# Side-chain substitutions in a minibinder for a sigma-54 factor interaction domain

The target was a sigma-54 factor interaction domain-containing protein from a Gemmatimonadota bacterium, and the sequence used may represent just one of its domains.

Target sequence: MPPLRDRREDVPLLVQHFSVLFGQEMGMDPPAWTDPAMAVLQAYHFPGNIRELKNIVERALIESAGEEMEPEHLHLRTARTPPDDTAAAKGRRHPSDGVQGRPHRGRR

Starting 72-residue minibinder: PSILQRILEMFGFESLDSLYDLSKEELIEFYPRLFAELERRMAAGGMSEEDRRFIRAIRILLYYIYKLINSQ

The two are predicted to dock like this:
Amino acid sequence: MPPLRDRREDVPLLVQHFSVLFGQEMGMDPPAWTDPAMAVLQAYHFPGNIRELKNIVERALIESAGEEMEPEHLHLRTARTPPDDTAAAKGRRHPSDGVQGRPHRGRR
Amino acid sequence: PSILQRILEMFGFESLDSLYDLSKEELIEFYPRLFAELERRMAAGGMSEEDRRFIRAIRILLYYIYKLINSQ
């Protein structure tokens, strides 16, 4: 099975499917998804694949309290969240990463 | 304030995170109070847009509380 990141066209259909699924469990019609919220999902990598998408939809429905889905309701795992300017500017270095001052390796 | 926030405040919670941190015993005590509020609003026959939004939000919270109880 290909990962979701390789079949992004399926994301809107799966979101609708999961929204209907959770709506049935909750006894309600599912809320609509805004275009910005859907765009965020279609750009996401889904490291947890379909199971992660299902969890994201469930959480978003809870966070929105059944209101229209906005990007702020999405709790995404960001493996590459850009560090804030402070973290990026300072570049935390490991003291042991210094290329210079290596122990004199007699061999290896 | 959002409908979610209004419901949480009605029952003395500051945020959704307060609900996530409840013990199983606390969740079991909360569930019937929330369910009674759902029943009260449905029985009142108010079908205003705001009433429907509250009912939807309460159903979602009941679903989530039930999941939390069964995950512990």
């Amino acid at each position: 099975m290909p990962p979701l990141r390789d079949r992004r066209e399926d994301v809107p259909l799966l979101v609708q499917h999961f929204s209907v699924l959770f709506g049935q469990e909750m006894g309600m019609d599912p809320p609509a998804w805004t275009d910005p919220a859907m765009a965020v999902l279609q750009a996401y990598h889904f490291p947890g694949n379909i199971r992660e998408l299902k969890n994201i939809v469930e959480r978003a429905l809870i966070e929105s309290a059944g209101e229209e889905m906005e990007p702020e309701h999405l709790h995404l795992r960001t493996a590459r969240t850009p560090p804030d300017d402070t973290a990026a500017a300072k570049g935390r270095r490991h003291p042991s990463d210094g290329v210079q001052g290596r122990p004199h390796r007699g061999r290896r | 304030p959002s409908i979610l926030q209004r419901i949480l405040e009605m029952f003395g919670f500051e945020s959704l995170d307060s609900l996530y941190d409840l013990s199983k015993e606390e969740l079991i005590e909360f569930y019937p109070r929330l369910f009674a509020e759902l029943e009260r609003r449905m029985a009142a026959g108010g079908m205003s847009e705001e009433d429907r939004r509250f009912i939807r939000a309460i159903r979602i919270l009941l679903y989530y509380i039930y999941k939390l109880i069964n995950s512990q």

The site comprised two helical stretches of the target and their adjoining loops. Target Met26, Met28, Ile62 and Ala65 formed a nonpolar patch, bordered by Glu25, Glu58, Arg59, Glu63 and Glu67. The starting binder, which served as the first running best, laid its fourth helix across this patch. All structures and binding effects described here were computed and would need to be confirmed by experiment.

## 1. Arg53Leu and Ile60Leu

The first candidate introduced Arg53Leu and Ile60Leu, and the predicted outcome for binding was a steep decline. Both positions lay in helix 4, where binder Arg53 had formed a salt bridge with target Glu67 and binder Ile60 had nestled among target Met26, Met28, Ile62 and Ala65. The candidate could not be placed reliably on the target. Either the lost charge or leucine's different branching could have been responsible.

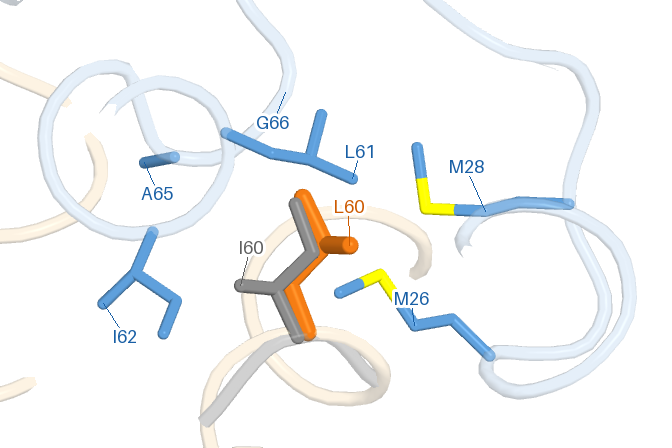
Ile60Leu laid onto the earlier pose near target Met26, Met28, Ile62 and Ala65, with the old side chain gray, the new one orange and target residues blue. The close-ups each come from a single predicted structure, whose polar contacts are dashed; only those that persist from model to model count as bonds in the text.

## 2. Leu4Phe and Arg53Tyr

Between the running best and the Leu4Phe/Arg53Tyr candidate, the better predicted binder was the running best, by far. Binder Leu4, in helix 1, had rested against target Ala65. Phenylalanine added bulk there, while tyrosine lacked the charge to pair with target Glu67. No dependable binding mode emerged.

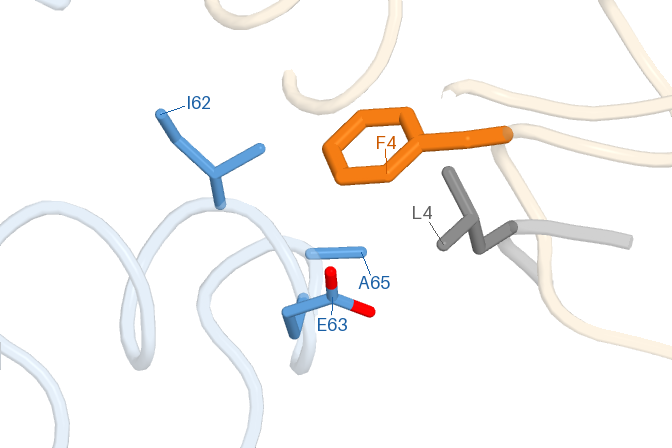
Leu4Phe beside target Ile62, Glu63 and Ala65.

## 3. Arg56Glu and Ala57Trp

The computed outcome for Arg56Glu with Ala57Trp, relative to the running best, was a large loss. In helix 4, binder Arg56 had lain along target Met28 and hydrogen-bonded to the backbone of target Asp29 and Gly66, while binder Ala57 met target Ala65. Glutamate cannot donate such bonds, and tryptophan may have been too large for the space. The complex was too uncertain to show new contacts.

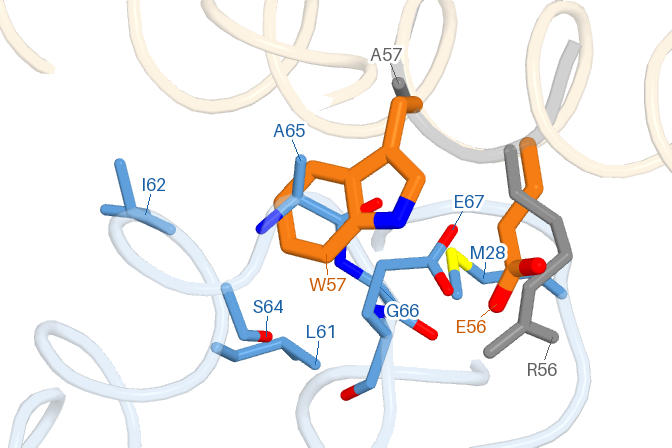
Arg56Glu and Ala57Trp laid onto the earlier pose near target Met28, Ala65, Gly66 and Glu67.

## 4. Ile60Leu and Tyr63Phe

When Ile60Leu and Tyr63Phe were put into the binder, predicted affinity fell sharply. Binder Tyr63, in helix 4, had contacted target Phe22, Glu25 and Met26 and hydrogen-bonded to target Glu58. Phenylalanine kept the ring but lacked the hydroxyl. No credible pose was found, and since Ile60Leu had already featured in a loss, the hydroxyl's value remained unclear.

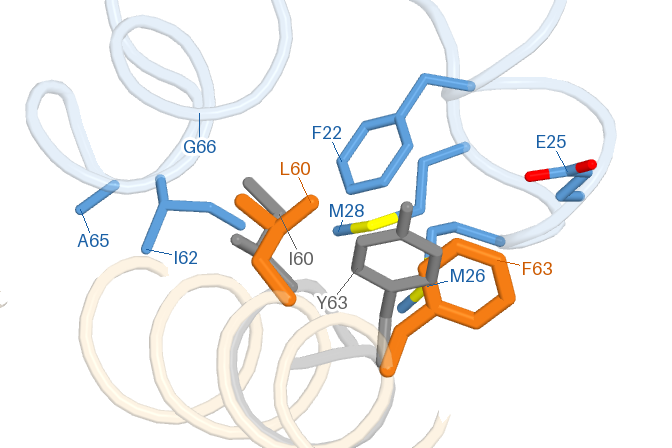
Ile60Leu and Tyr63Phe among target Phe22, Glu25, Met26, Met28 and Ile62.

## 5. Glu14His and Tyr64Phe

With Glu14His and Tyr64Phe in place, the modelled binder appeared to match the running best. Binder loop position 14 made no lasting target contact in either form. In helix 4, Phe64 met target Ile62 as the tyrosine had, suggesting that the ring sufficed. The binder moved, bringing its Leu16 against target Arg59 and its Asp17 into a salt bridge with that arginine, without net benefit. Neither substitution was kept.

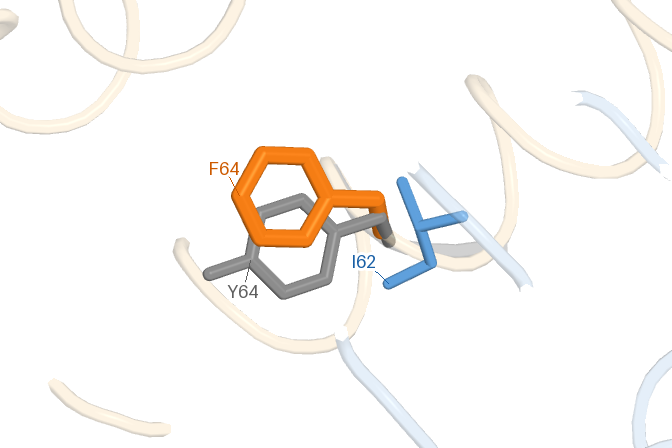
Tyr64Phe beside target Ile62, with the old binder laid onto the new pose.

## 6. Asp17Glu and Arg59Met

The next candidate carried Asp17Glu and Arg59Met, and the outcome was a severe decline in predicted binding. Binder Asp17, in helix 2, had only grazed target Arg59, and the binder's own Arg59, in helix 4, had only brushed target Met26 and Gly27. Such slight contacts did not explain why the candidate lacked a reliable pose.

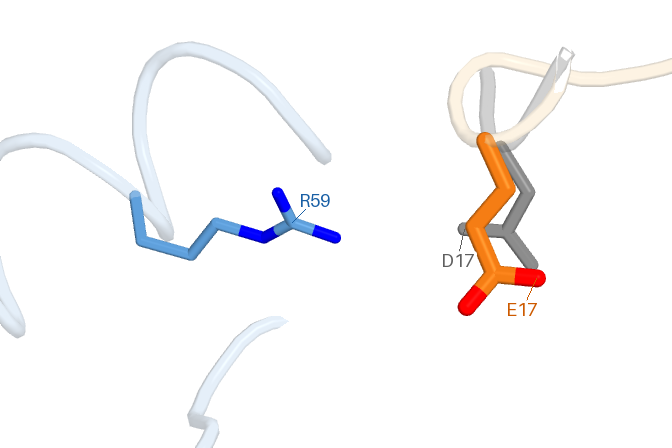
Asp17Glu laid onto the earlier pose near target Arg59.

## 7. Leu4Arg and Phe30Leu

Of the running best and the Leu4Arg/Phe30Leu candidate, the candidate was predicted to bind better. Binder Arg4 preserved leucine's contact with target Ala65 and also reached target Glu63, forming a salt bridge and a hydrogen bond to its backbone. A long, positively tipped side chain plausibly suited this boundary between nonpolar and acidic surface. Binder position 30, in helix 3, had no persistent target contact, although an indirect contribution could not be excluded. Both substitutions were carried forward.

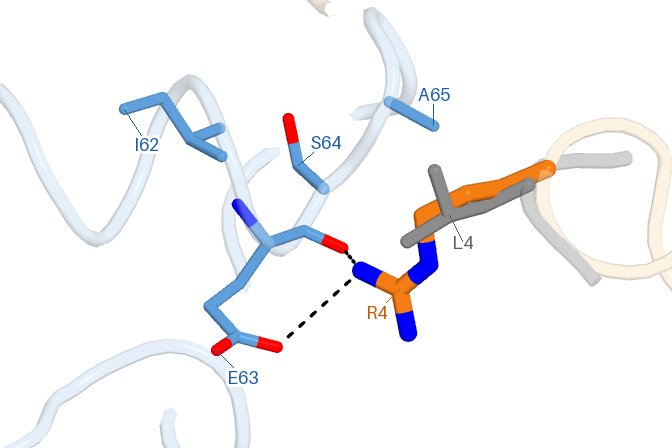
Leu4Arg near target Glu63 and Ala65, with the old binder laid onto the new pose.

## 8. Arg4Lys and Lys67His

Against the new running best, the predicted outcome for Arg4Lys with Lys67His was a gain. Binder Lys4 reproduced the arginine's interactions with target Glu63 and Ala65. Near the end of helix 4, binder Lys67 had formed a salt bridge with target Glu58, whereas His67 merely skimmed target Glu25. The binder resettled, restoring contact between its Ala57 and target Ala65. With a salt bridge lost, the contacts did not readily explain the gain. This candidate became the running best.

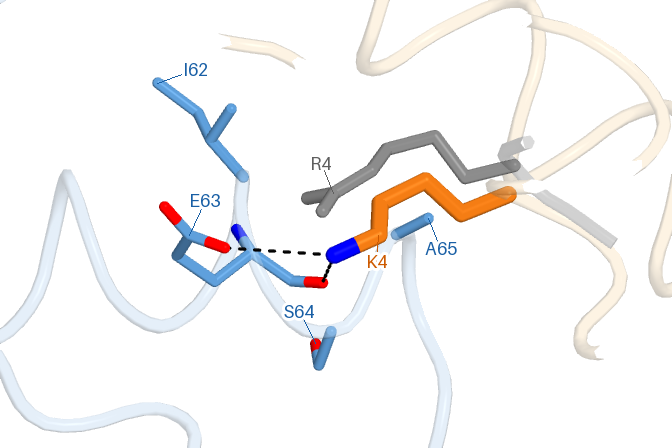
Arg4Lys beside target Glu63 and Ala65.

## 9. Arg53Val and Arg59Lys

On introducing Arg53Val and Arg59Lys, computed affinity dropped steeply. Valine at binder position 53 could not sustain the salt bridge to target Glu67, whereas lysine at 59 preserved the charge of a residue only lightly touching target Met26 and Gly27. The lost bridge seemed the likelier cause, but no trustworthy complex was available to inspect.

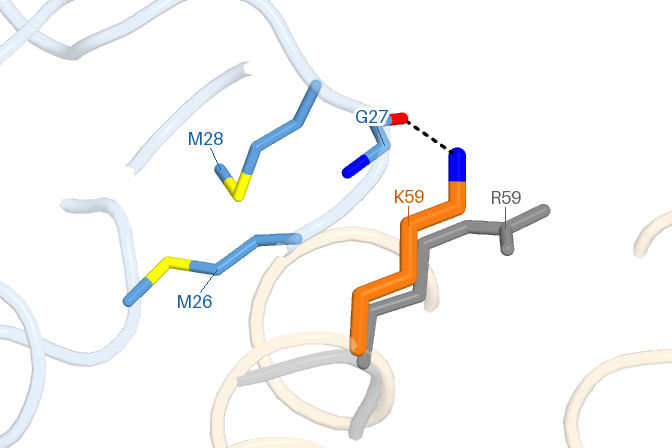
Binder Arg59Lys near target Met26, Gly27 and Met28.

## 10. Lys4Arg and Tyr64Phe

Carrying Lys4Arg and Tyr64Phe, the binder was predicted to fall far short of the running best. Binder Lys4 had engaged target Glu63 and Ala65, and binder Tyr64 had by now acquired a hydrogen bond to target Arg59, which phenylalanine could not make. Still, each substitution had been tolerated earlier, so the contacts gave no firm explanation for the absence of a convincing pose.

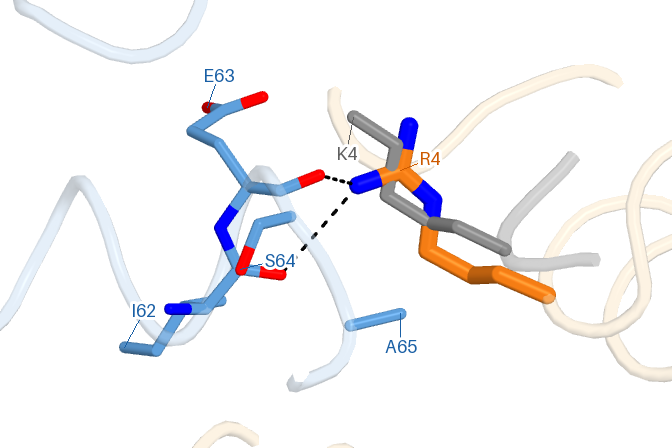
Lys4Arg beside target Glu63 and Ala65.

## 11. Leu61Phe and His67Arg

The binder next received Leu61Phe and His67Arg, and the outcome was an improvement in predicted binding. Binder Arg67 restored the salt bridge to target Glu58, and Phe61, also in helix 4, just reached target Ala65, where leucine had made no stable contact. In the adjusted pose, binder Tyr20 hydrogen-bonded to target Arg59, although binder Asp17 approached the like-charged target Glu63. The bridge may have helped, but neither substitution was tested alone. Both were retained.

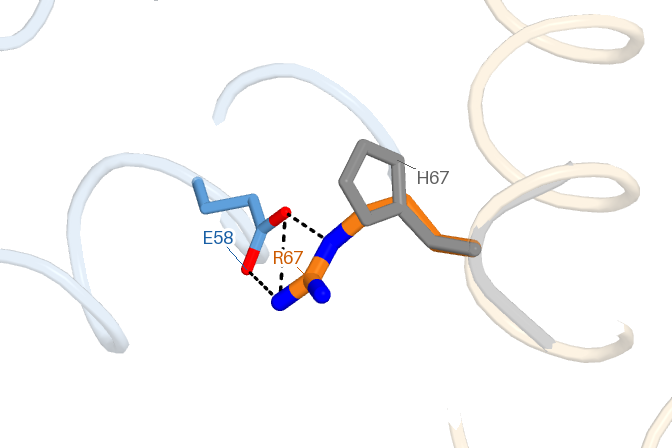
His67Arg beside target Glu58, with the old binder laid onto the new pose.

## 12. Glu25Ser and Tyr64Phe

Of the running best and the Glu25Ser/Tyr64Phe candidate, neither was predicted to be the better binder. Binder position 25, in helix 3, had no regular target contact before or after. In a shifted pose, binder Phe64 stayed against target Ile62 but lost the hydrogen bond to target Arg59. That bond thus appeared dispensable here, making it a doubtful explanation for candidate 10. The running best was unchanged.

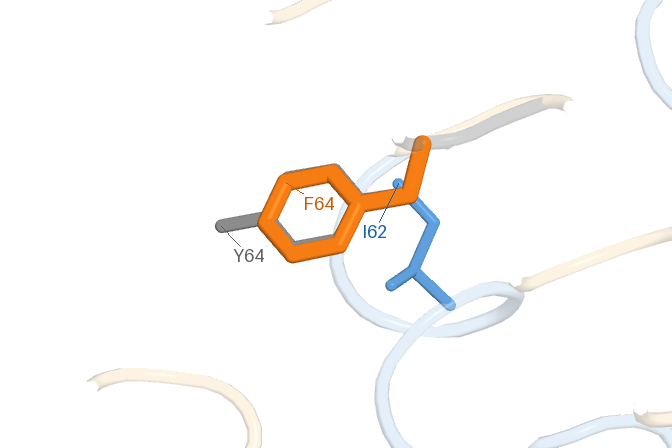
Tyr64Phe against target Ile62, with the old binder laid onto the new pose.

## 13. Gln5Gly and Arg53Val

For Gln5Gly with Arg53Val, the modelled outcome was a heavy loss relative to the running best. The binder changed position, and its Val53 made no lasting contact where arginine had paired with target Glu67. This again pointed to the salt bridge. However, glycine could also have destabilized helix 1, even though binder position 5 did not engage the target.

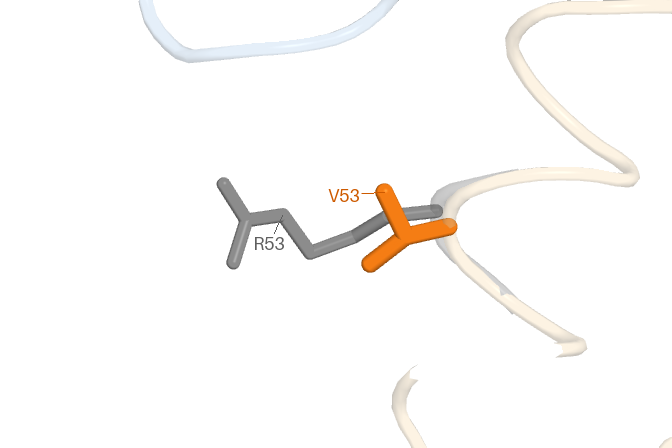
Arg53Val, with the old binder laid onto the new pose and no target residue close enough to be drawn.

## 14. Ser15Ala and Phe61Ile

When Ser15Ala and Phe61Ile were introduced, predicted affinity held. Binder loop position 15 had no consistent target contact, and Ile61 gave up the phenylalanine's faint touch on target Ala65. As the binder moved, its Leu16 left target Ile62 and Glu63, and its Asp17 lost a salt bridge to target Arg59. Perhaps in compensation, binder Ile3 met target Glu67, binder Ser18 hydrogen-bonded to target Glu63, and binder Leu19 met target Ile62. The candidate was not adopted.

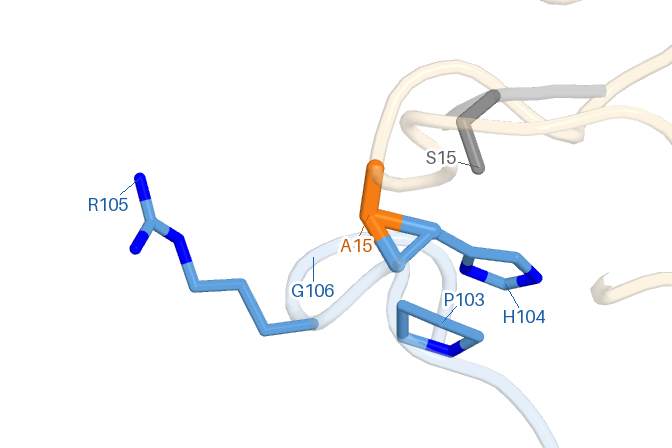
Ser15Ala near target Pro103, His104, Arg105 and Gly106, with the old binder laid onto the new pose.

## 15. Leu16Phe and Arg59Gln

With Leu16Phe and Arg59Gln in place, the binder was predicted to underperform the running best by a wide margin. In helix 2, binder Phe16 kept leucine's contacts with target Ile62 and Glu63. Binder Gln59 lay against target Met28, as the arginine had, and added a hydrogen bond to the backbone of target Gly27. Binder Tyr20 lost its bond to target Arg59, but these modest differences hardly accounted for so large a loss.

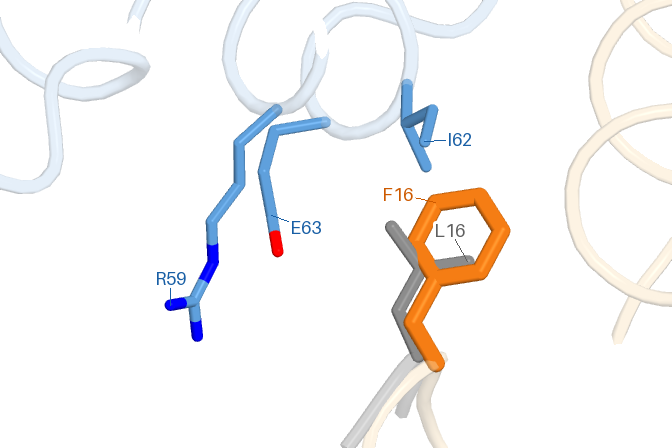
Leu16Phe beside target Arg59, Ile62 and Glu63.

## 16. Arg56Met and Arg67Glu

Arg56Met and Arg67Glu were made together, and the outcome was a large decline in computed binding. Binder Met56 still touched target Met28 but could not hydrogen-bond to the backbone of target Gly66. Binder Glu67 replaced the salt bridge to target Glu58 with a close approach of like charges. The pose changed, separating binder Ala57 from target Ala65 and binder Arg59 from target Met28. Both the missing donor and repulsion plausibly contributed.

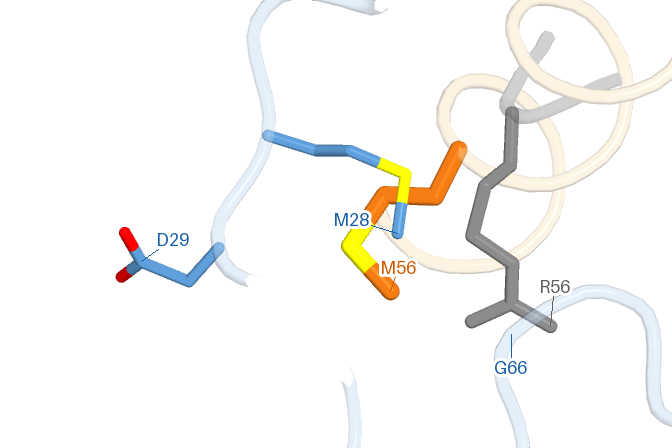
Arg56Met near target Met28, Asp29 and Gly66.

## 17. Ile60Leu and Phe61Met

Between the running best and the Ile60Leu/Phe61Met candidate, the running best was by far the stronger predicted binder. The candidate had no well-defined placement. Binder Phe61 had only grazed target Ala65 and had proved replaceable in candidate 14. Suspicion therefore fell on binder position 60, where isoleucine's shape may have fitted the nonpolar patch better than leucine's.

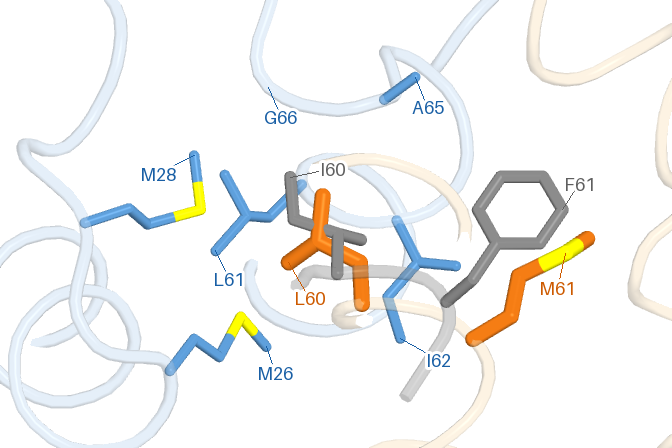
Ile60Leu and Phe61Met near target Met26, Met28, Ile62 and Ala65.

## The final design and the preferences of the site

Candidate 11 was the best design overall, with a confidently modelled interface and far better predicted binding than the starting design. Its net substitutions were Leu4Lys, Phe30Leu, Leu61Phe and Lys67Arg.

Final sequence: PSIKQRILEMFGFESLDSLYDLSKEELIELYPRLFAELERRMAAGGMSEEDRRFIRAIRIFLYYIYRLINSQ

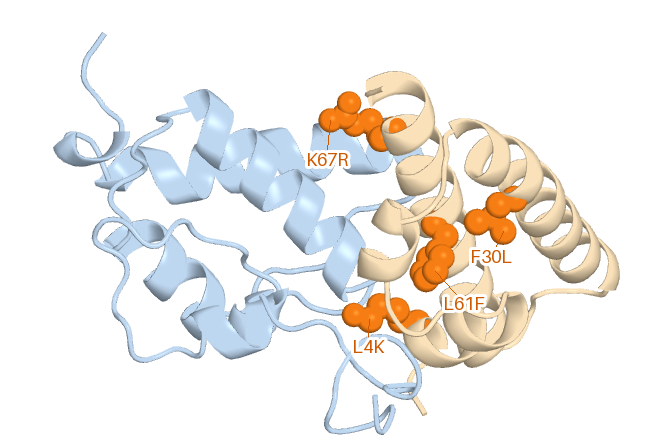
The final complex, with the target pale blue, the binder pale orange and side chains differing from the start shown as orange spheres.

Because substitutions always came in pairs, preferences at single positions remained inferences. At the center, the predictions favored binder Ile60 on the target's nonpolar patch, flanked by a small Ala57 and the rings of Tyr63 and Tyr64, with binder Leu16 also covering target Ile62. The hydroxyl of binder Tyr64 appeared dispensable in most settings.

Around this core, they favored long, positive binder side chains: Lys4 (or, less consistently, arginine) at target Glu63, Arg53 at target Glu67, and Arg56 along the target backbone at Gly66. Binder Arg67 suited target Glu58, although histidine had also featured in a gain. The predictions weighed against leucine at binder position 60, replacement of binder Arg53, Arg56 or Arg59, added bulk at binder position 57, and an acidic side chain facing target Glu58.